User: The target is a DUF982 domain-containing protein from an unclassified Rhizobium. Where does my antibody Fv sit on it?

Target: MINWSNSVEIVFNPAREIRVISNLHDAAQCLLHRWPSKTGKAYSKARTACLNALEGHIPAYYAREAFIAAATEANILRSA

Starting Fv: VH: EVQLVQSGAEVKKPGASVKVSCKASGYTFTSYNMYWVRQAPGQGLEWIGEISPSSGDGNFNEKFKSRATLTVDTSTSTAYLELSSLRSEDTAVYYCARDSSFAYWGQGTLVTVSS VL: DIQMTQSPSSLSASVGDRVTITCKASQNILFFLAWFQQKPGKAPKGLIYSASNLESGVPSRFSGSGSGTDFTLTISSLQPEDFATYYCQQLLAEPYTFGQGTKVEIK

The predicted pose of the binder on its target:
């Protein structure tokens, strides 16, 4: 499990369900199976970045930044 | 407790359409994608597609994309699968399932297509 | 499409036996694999997600292992209620394909 030093909080609407994402495993799961819309450019970059980081091809912090951009695009970013 | 309750069995003729409902309870409906899977008699499982209740966006197995429609009604926490241009090989039990692991499944809806 | 191949297609076992079922993916799926149990006339039931994590309420005699292309479901001490058909499913790439199933029968 590859941990981020600073977690990312996302919120699933219209419910107030907050998820704290603190590692690549959970980020990838959210992108693949809990994301509200899988059609955005930032979403596509985040999916690729998180999977590449899980394979060890890029640093985890690049995937974290891409994840934040995707959460912003989907309007579900609460804090980072 | 999470429950997914599906509509009753259907008998259809080739060329018709069927619409299967899946009513969700025990969780926040808009927070999880809904998946649809089918199983022909005596056969394995086949993924049909998914829909996000929060956005209404769906993704489909290409095999079904031209004939399948996935929709949701968030006011009733109900997901729908509509399959058109039915053929005899569409005879199967149709399941809705929540979550990426498919941990919560509906009881299944038998759709029989016969002339 | 990613092909999922289970082995064996069926097996016979006695209560108390250790049962091992394997699942092989045609390409790397990382840890995006789930295991399901299905009894005749019933919907499938989730057992394992993300290759090795037990679903809530699943007995600890079930365990999953593996990553990449080779995965294993193990039942450490088979119980009467475990006689069923078991399926793996990859969850990395659409379409999310299933293995053909492994039927576990009473010996």
């Amino acid at each position: 499990m590859i941990n981020w030093s600073n977690s990312v909080e996302i919120v699933f609407n219209p419910a107030r369900e907050i998820r704290v994402i603190s590692n690549l495993h959970d980020a990838a799961q959210c992108l693949l199976h809990r994301w509200p819309s899988k059609t955005g450019k930032a979403y596509s970059k985040a999916r690729t970045a998180c999977l590449n980081a899980l394979e060890g091809h890029i640093p985890a912090y690049y995937a974290r930044e891409a994840f934040i951009a995707a959460a912003t695009e989907a309007n579900i970013l609460r804090s980072a | 407790e999470v429950q997914l309750v599906q509509s009753g069995a259907e008998v259809k003729k080739p060329g018709a359409s069927v619409k299967v409902s899946c009513k969700a309870s025990g969780y926040t409906f808009t927070s999880y994608n809904m998946y649809w899977v089918r199983q022909a008699p005596g056969q394995g499982l086949e993924w049909i597609g998914e829909i996000s209740p929060s956005s209404g966006d769906g993704n489909f197995n290409e095999k079904f994309k031209s004939r399948a429609t996935l929709t949701v009604d968030t006011s009733t926490s109900t997901a729908y699968l509509e399959l058109s241009s039915l053929r005899s090989e569409d005879t199967a039990v149709y399941y809705c399932a929540r979550d990426s692991s498919f941990a919560y499944w509906g009881q299944g809806t038998l759709v029989t297509v016969s002339s | 499409d990613i092909q999922m191949t289970q082995s064996p297609s069926s097996l016979s076992a006695s209560v108390g036996d250790r049962v091992t079922i394997t699942c092989k993916a045609s390409q790397n799926i990382l840890f995006f694999l789930a295991w399901f149990q299905q009894k005749p006339g019933k919907a499938p039931k989730g057992l394992i997600y993300s290759a090795s994590n037990l679903e809530s309420g699943v007995p600890s005699r079930f365990s999953g292992s593996g990553s990449g292309t080779d995965f294993t479901l193990t039942i450490s001490s088979l119980q009467p209620e475990d006689f069923a058909t078991y399926y793996c499913q990859q969850l990395l790439a659409e379409p999310y394909t299933f293995g053909q199933g492994t039927k576990v029968e009473i010996k």

Advisor: The site spans a helical face bearing target H33, R34, L51, L54 and E55, a loop from W35 to T39, and a patch around P14. Numbering is sequential along each chain. All structures here are computed, and each binding verdict is a prediction drawn from them, not a measurement. Each step edits the template, meaning the best design so far.

User: What does heavy-chain N to W at position 33 do?

Advisor: It is expected to enhance affinity and enters the template. Asparagine only grazes the target, whereas tryptophan rests against target R34 and K38 and hydrogen-bonds to the W35 backbone. The larger ring probably fills space beside those long side chains.

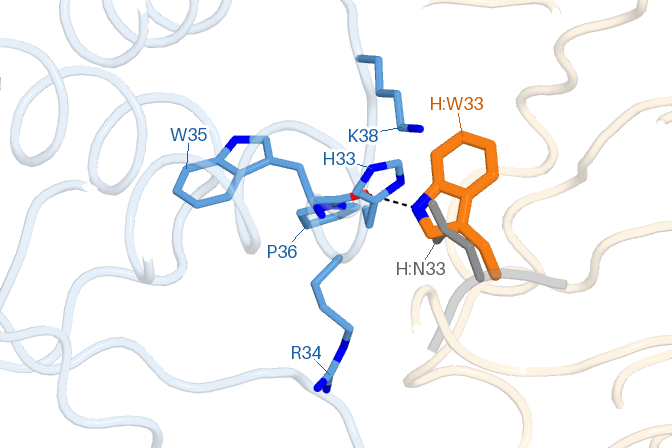
Heavy-chain N to W at position 33, old side chain gray and new orange, with target H33, R34, W35, P36 and K38 in blue. In every panel, a dashed line is a polar contact in that particular model; the discussion ignores those that don't recur across predictions.

User: And heavy-chain W to D at position 33?

Advisor: Predicted binding is weaker, so tryptophan stays. The variant cannot be placed reliably, but aspartate is probably too short to replace the ring's contacts, despite the positive charges nearby.

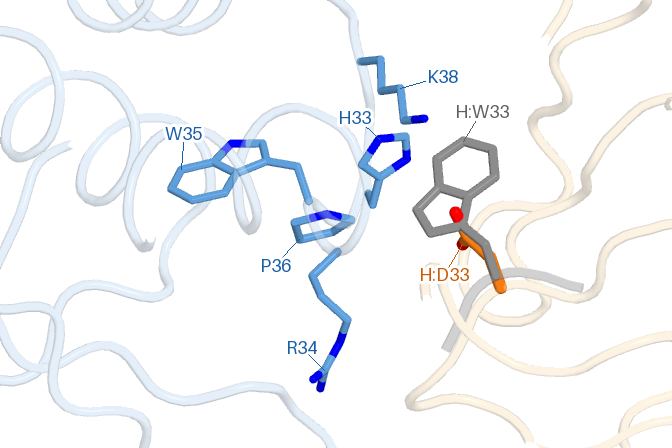
Heavy-chain W to D at position 33, overlaid on the earlier pose near target R34, W35 and K38.

User: What about heavy-chain N to A at position 59 with light-chain F to Y at position 31?

Advisor: This variant is far less likely to bind, by the model. In the template, the asparagine brushes target K38 and the phenylalanine lies against H25 and L54. A hydroxyl may suit that patch poorly, but no dependable structure emerges and neither edit is isolated.

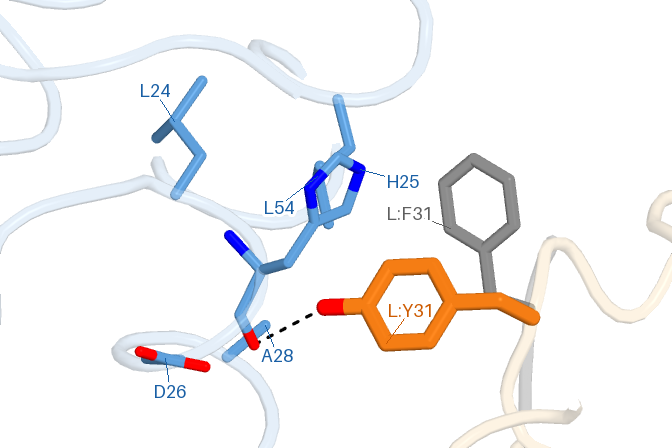
Light-chain F to Y at position 31, near target H25 and L54.

User: Heavy-chain T to I at position 30, plus light-chain L to W at position 92?

Advisor: The pair is predicted to be very damaging. The threonine skims target N13 and P14, while the leucine meets L51. Tryptophan might crowd that helix, though the variant's placement is too uncertain to tell.

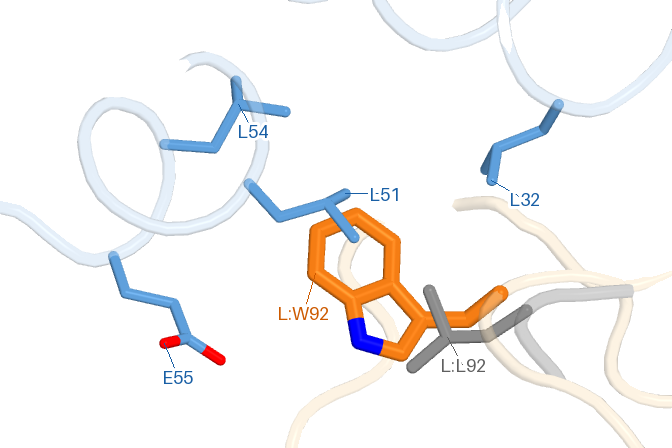
Light-chain L to W at position 92, near target L51 and E55.

User: How does heavy-chain S to G at position 31 fare?

Advisor: It is predicted to be tolerated, with essentially no change, and the template keeps serine. Both residues hydrogen-bond to target R34 through their own backbone, suggesting that the side chain is dispensable.

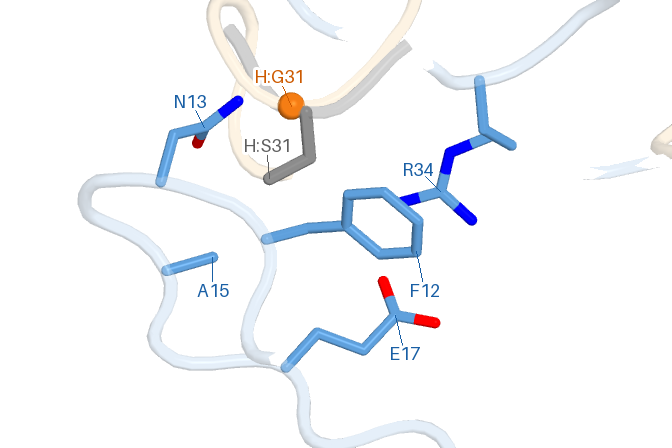
Heavy-chain S to G at position 31, near target E17 and R34.

User: Suppose heavy-chain T to S at position 28 and W to Y at position 33 accompany light-chain N to H at position 28?

Advisor: That is expected to reduce affinity. Serine loosens the contact with target A15, and histidine loses asparagine's faint touch on E55. Tyrosine keeps the bond to the target W35 backbone and still nestles among its neighbors, so the contacts reveal no clear culprit.

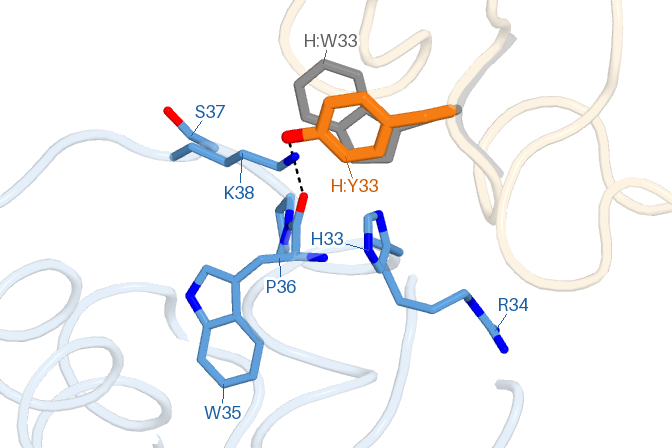
Heavy-chain W to Y at position 33, beside target H33 through K38.

User: What of heavy-chain S to G at position 31 with D to E at position 57?

Advisor: Predicted binding is stronger, and both edits join the template. Glutamate keeps aspartate's hydrogen bond to target S37, adds one to the K38 backbone and reaches T39. Since glycine alone is neutral, that extra reach probably explains the gain, even though heavy-chain W33 loses its packing against target R34 and heavy-chain Y35 its bond to target H33.

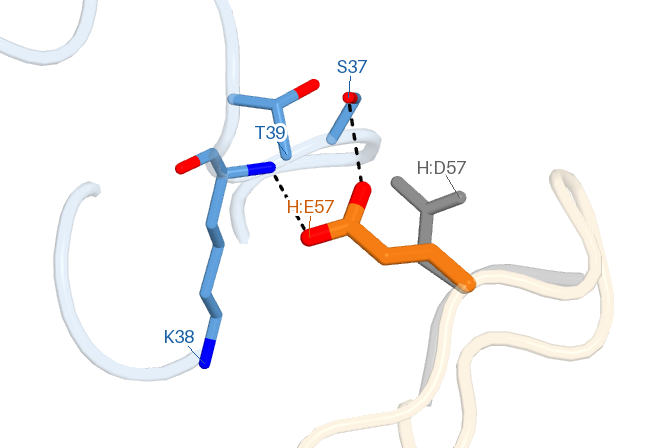
Heavy-chain D to E at position 57, with target S37, K38 and T39.

User: Heavy-chain W to Y at position 33 and S to D at position 100?

Advisor: This is expected to be a much weaker binder. Tyrosine still meets target K38 but lacks tryptophan's bond to the W35 backbone. Aspartate, like serine, makes only glancing contact. The missing bond may contribute.

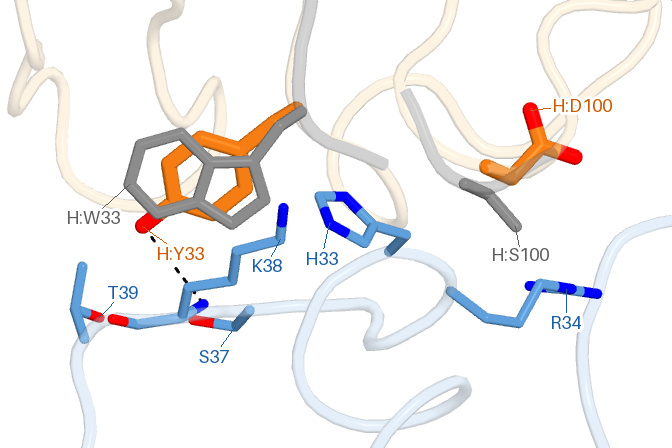
Heavy-chain W to Y at position 33 and S to D at position 100, with the old binder overlaid on the new pose near target H33, R34 and K38.

User: How about heavy-chain D to E at position 99 and S to D at position 100, with light-chain L to R at position 92?

Advisor: The combination is predicted to be advantageous and becomes the template. Where aspartate 99 scarcely reaches, glutamate hydrogen-bonds to target H33 and forms a salt bridge with K38. Arginine trades leucine's contacts with target R47 and L51 for a salt bridge to E55, while heavy-chain D100 stays peripheral. Light-chain F32 also gains contact with target H33. Better charge pairing is a plausible cause, though no single edit can take the credit.

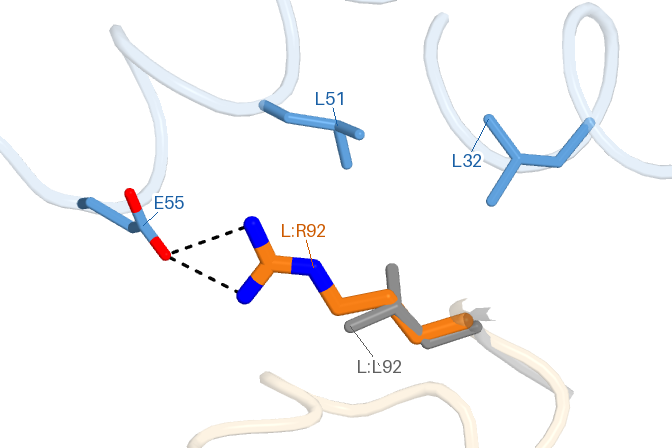
Light-chain L to R at position 92, with target L32, L51 and E55.

User: And heavy-chain E to Y at position 50?

Advisor: It is less likely to bind, by the model. A salt bridge to target K38 gives way to marginal contact, suggesting that charge matters here.

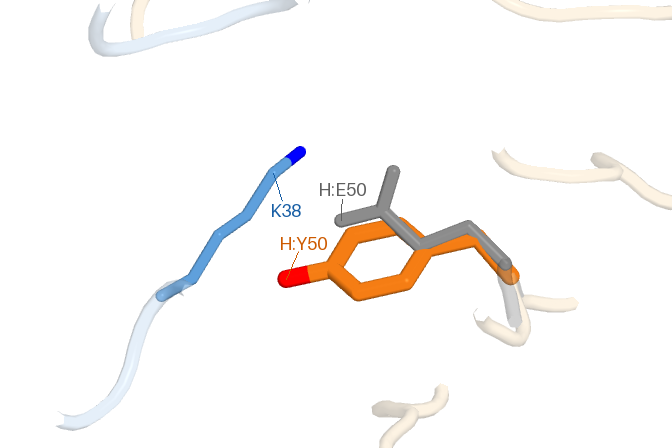
Heavy-chain E to Y at position 50, beside target K38.

User: What happens with heavy-chain S to I at position 55 and E to S at position 99?

Advisor: They are expected to reduce affinity. Isoleucine gains contact with target S37, and the new serine bonds to the H33 backbone, but glutamate's packing and its bridge to K38 disappear. Those losses probably outweigh the gains.

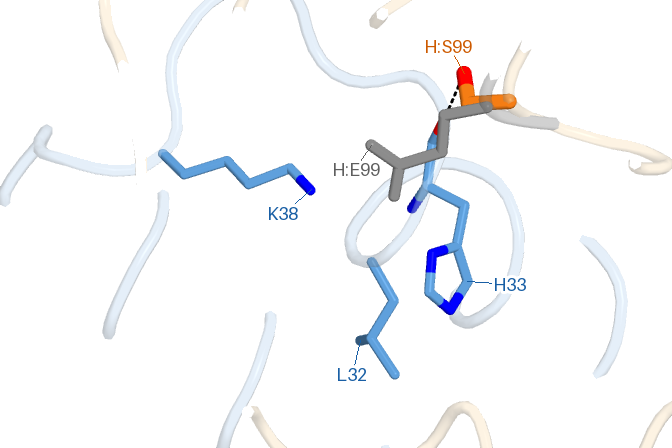
Heavy-chain E to S at position 99, with target L32, H33 and K38.

User: Heavy-chain E to D at position 57, alongside light-chain L to V at position 30?

Advisor: Predicted binding is much weaker. Aspartate holds target S37 but loses the K38 backbone and T39, while valine keeps target E55 but loses L54. Both side chains are shorter, and new contacts elsewhere apparently fail to compensate.

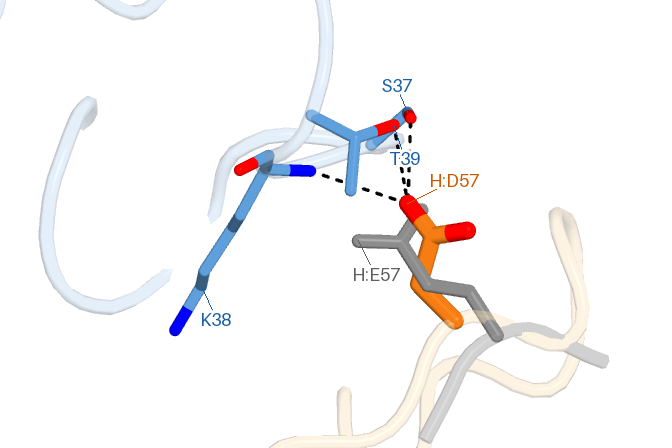
Heavy-chain E to D at position 57, with target S37, K38 and T39.

User: What about heavy-chain S to P at position 55 and E to I at position 57, with light-chain F to Y at position 32?

Advisor: The set is predicted to be severely damaging. No trustworthy pose is available, so explanations are tentative. Isoleucine cannot make glutamate's side-chain hydrogen bonds, proline may distort its loop, and tyrosine adds polarity where phenylalanine fits among target A28, L32, H33 and L51.

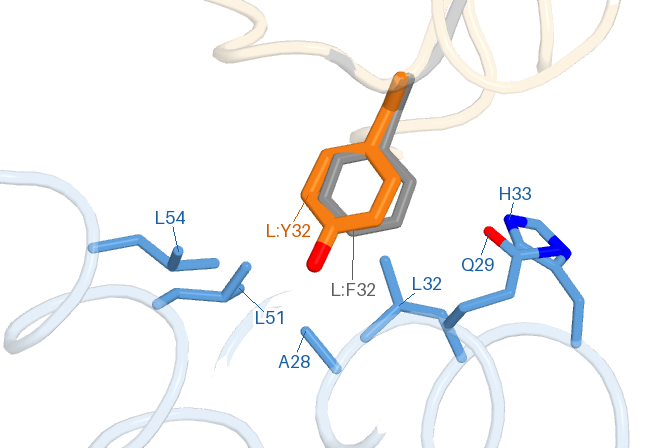
Light-chain F to Y at position 32, overlaid on the earlier pose near target A28, L32, H33 and L51.

User: Heavy-chain G to N at position 31 and light-chain L to F at position 30?

Advisor: The result is far less likely to bind, by the model. Asparagine retains the backbone bond to target R34, and phenylalanine adds contact with L51. However, light-chain R92 loses its bridge to target E55, perhaps displaced by the ring. Heavy-chain D100 gains a bridge to target R19, so the contacts only partly explain the drop.

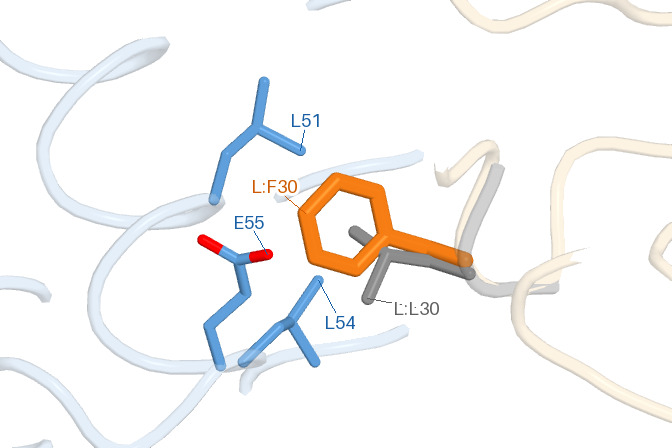
Light-chain L to F at position 30, with target L51, L54 and E55.

User: How do heavy-chain G to T at position 58 and D to P at position 100 fare with light-chain N to S at position 53?

Advisor: They are expected to reduce affinity sharply. None of these positions holds the target firmly before or after, yet heavy-chain E99 loses its bonds to target H33 and K38. The adjacent proline may reshape that loop.

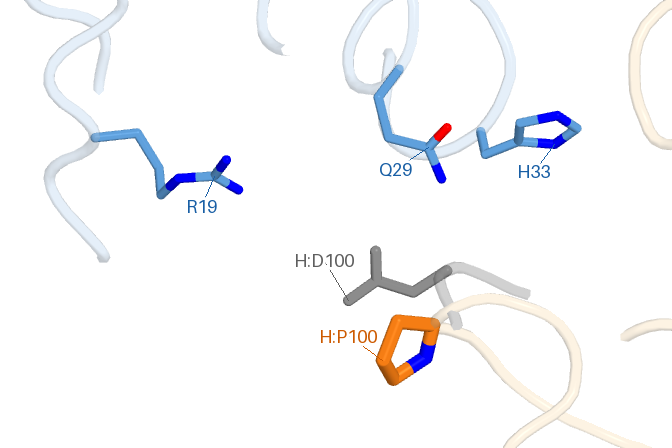
Heavy-chain D to P at position 100, near target R19, Q29 and H33.

User: And heavy-chain T to S at position 28 with S to Y at position 52?

Advisor: This is expected to be a stronger binder, and both edits are kept. The new serine retains target P14 but releases A15. Tyrosine replaces a hydrogen bond to the target P36 backbone with packing against that proline, while heavy-chain E57 slips off target T39. Aromatic rings often pair well with proline, which may help, although the edits' effects cannot be separated.

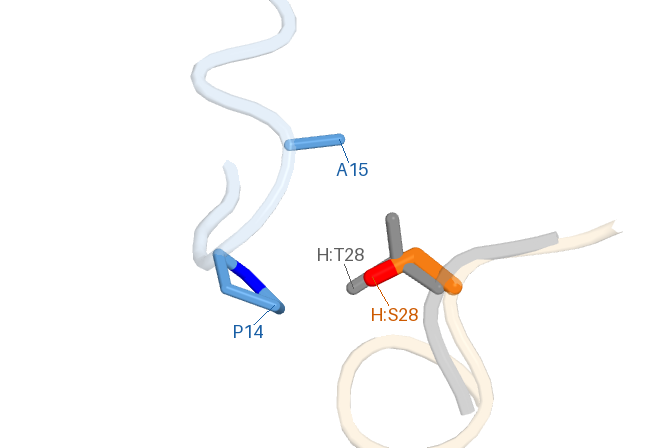
Heavy-chain T to S at position 28, with target P14 and A15.

User: Which design is best overall?

Advisor: The latest template, whose predicted binding is far stronger than the starting design's and whose interface is confidently modelled. It carries heavy-chain S28, G31, W33, Y52, E57, E99 and D100, plus light-chain R92.

Final Fv: VH: EVQLVQSGAEVKKPGASVKVSCKASGYSFTGYWMYWVRQAPGQGLEWIGEIYPSSGEGNFNEKFKSRATLTVDTSTSTAYLELSSLRSEDTAVYYCAREDSFAYWGQGTLVTVSS VL: DIQMTQSPSSLSASVGDRVTITCKASQNILFFLAWFQQKPGKAPKGLIYSASNLESGVPSRFSGSGSGTDFTLTISSLQPEDFATYYCQQLRAEPYTFGQGTKVEIK

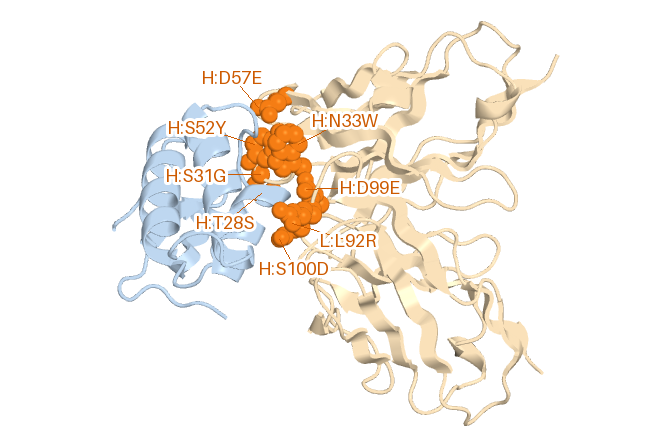
The whole final complex, target pale blue and binder pale orange, with changed side chains as orange spheres.

User: What does this target want from a binder?

Advisor: Around the target's K38 loop and H33, the predictions favor heavy-chain tryptophan at 33, glutamates at 50, 57 and 99, and possibly tyrosine at 52. Heavy-chain position 31 works through its backbone and can stay small. Along the target helices, they favor nonpolar light-chain L30, F31 and F32, with L91 and Y96 against target H33 and light-chain R92 facing target E55.

They argue against replacing the tryptophan or shortening or neutralizing the glutamates. Less certainly, because those edits come in groups, they also disfavor added hydroxyls or bulk on the light-chain patch, and proline beside heavy-chain E99.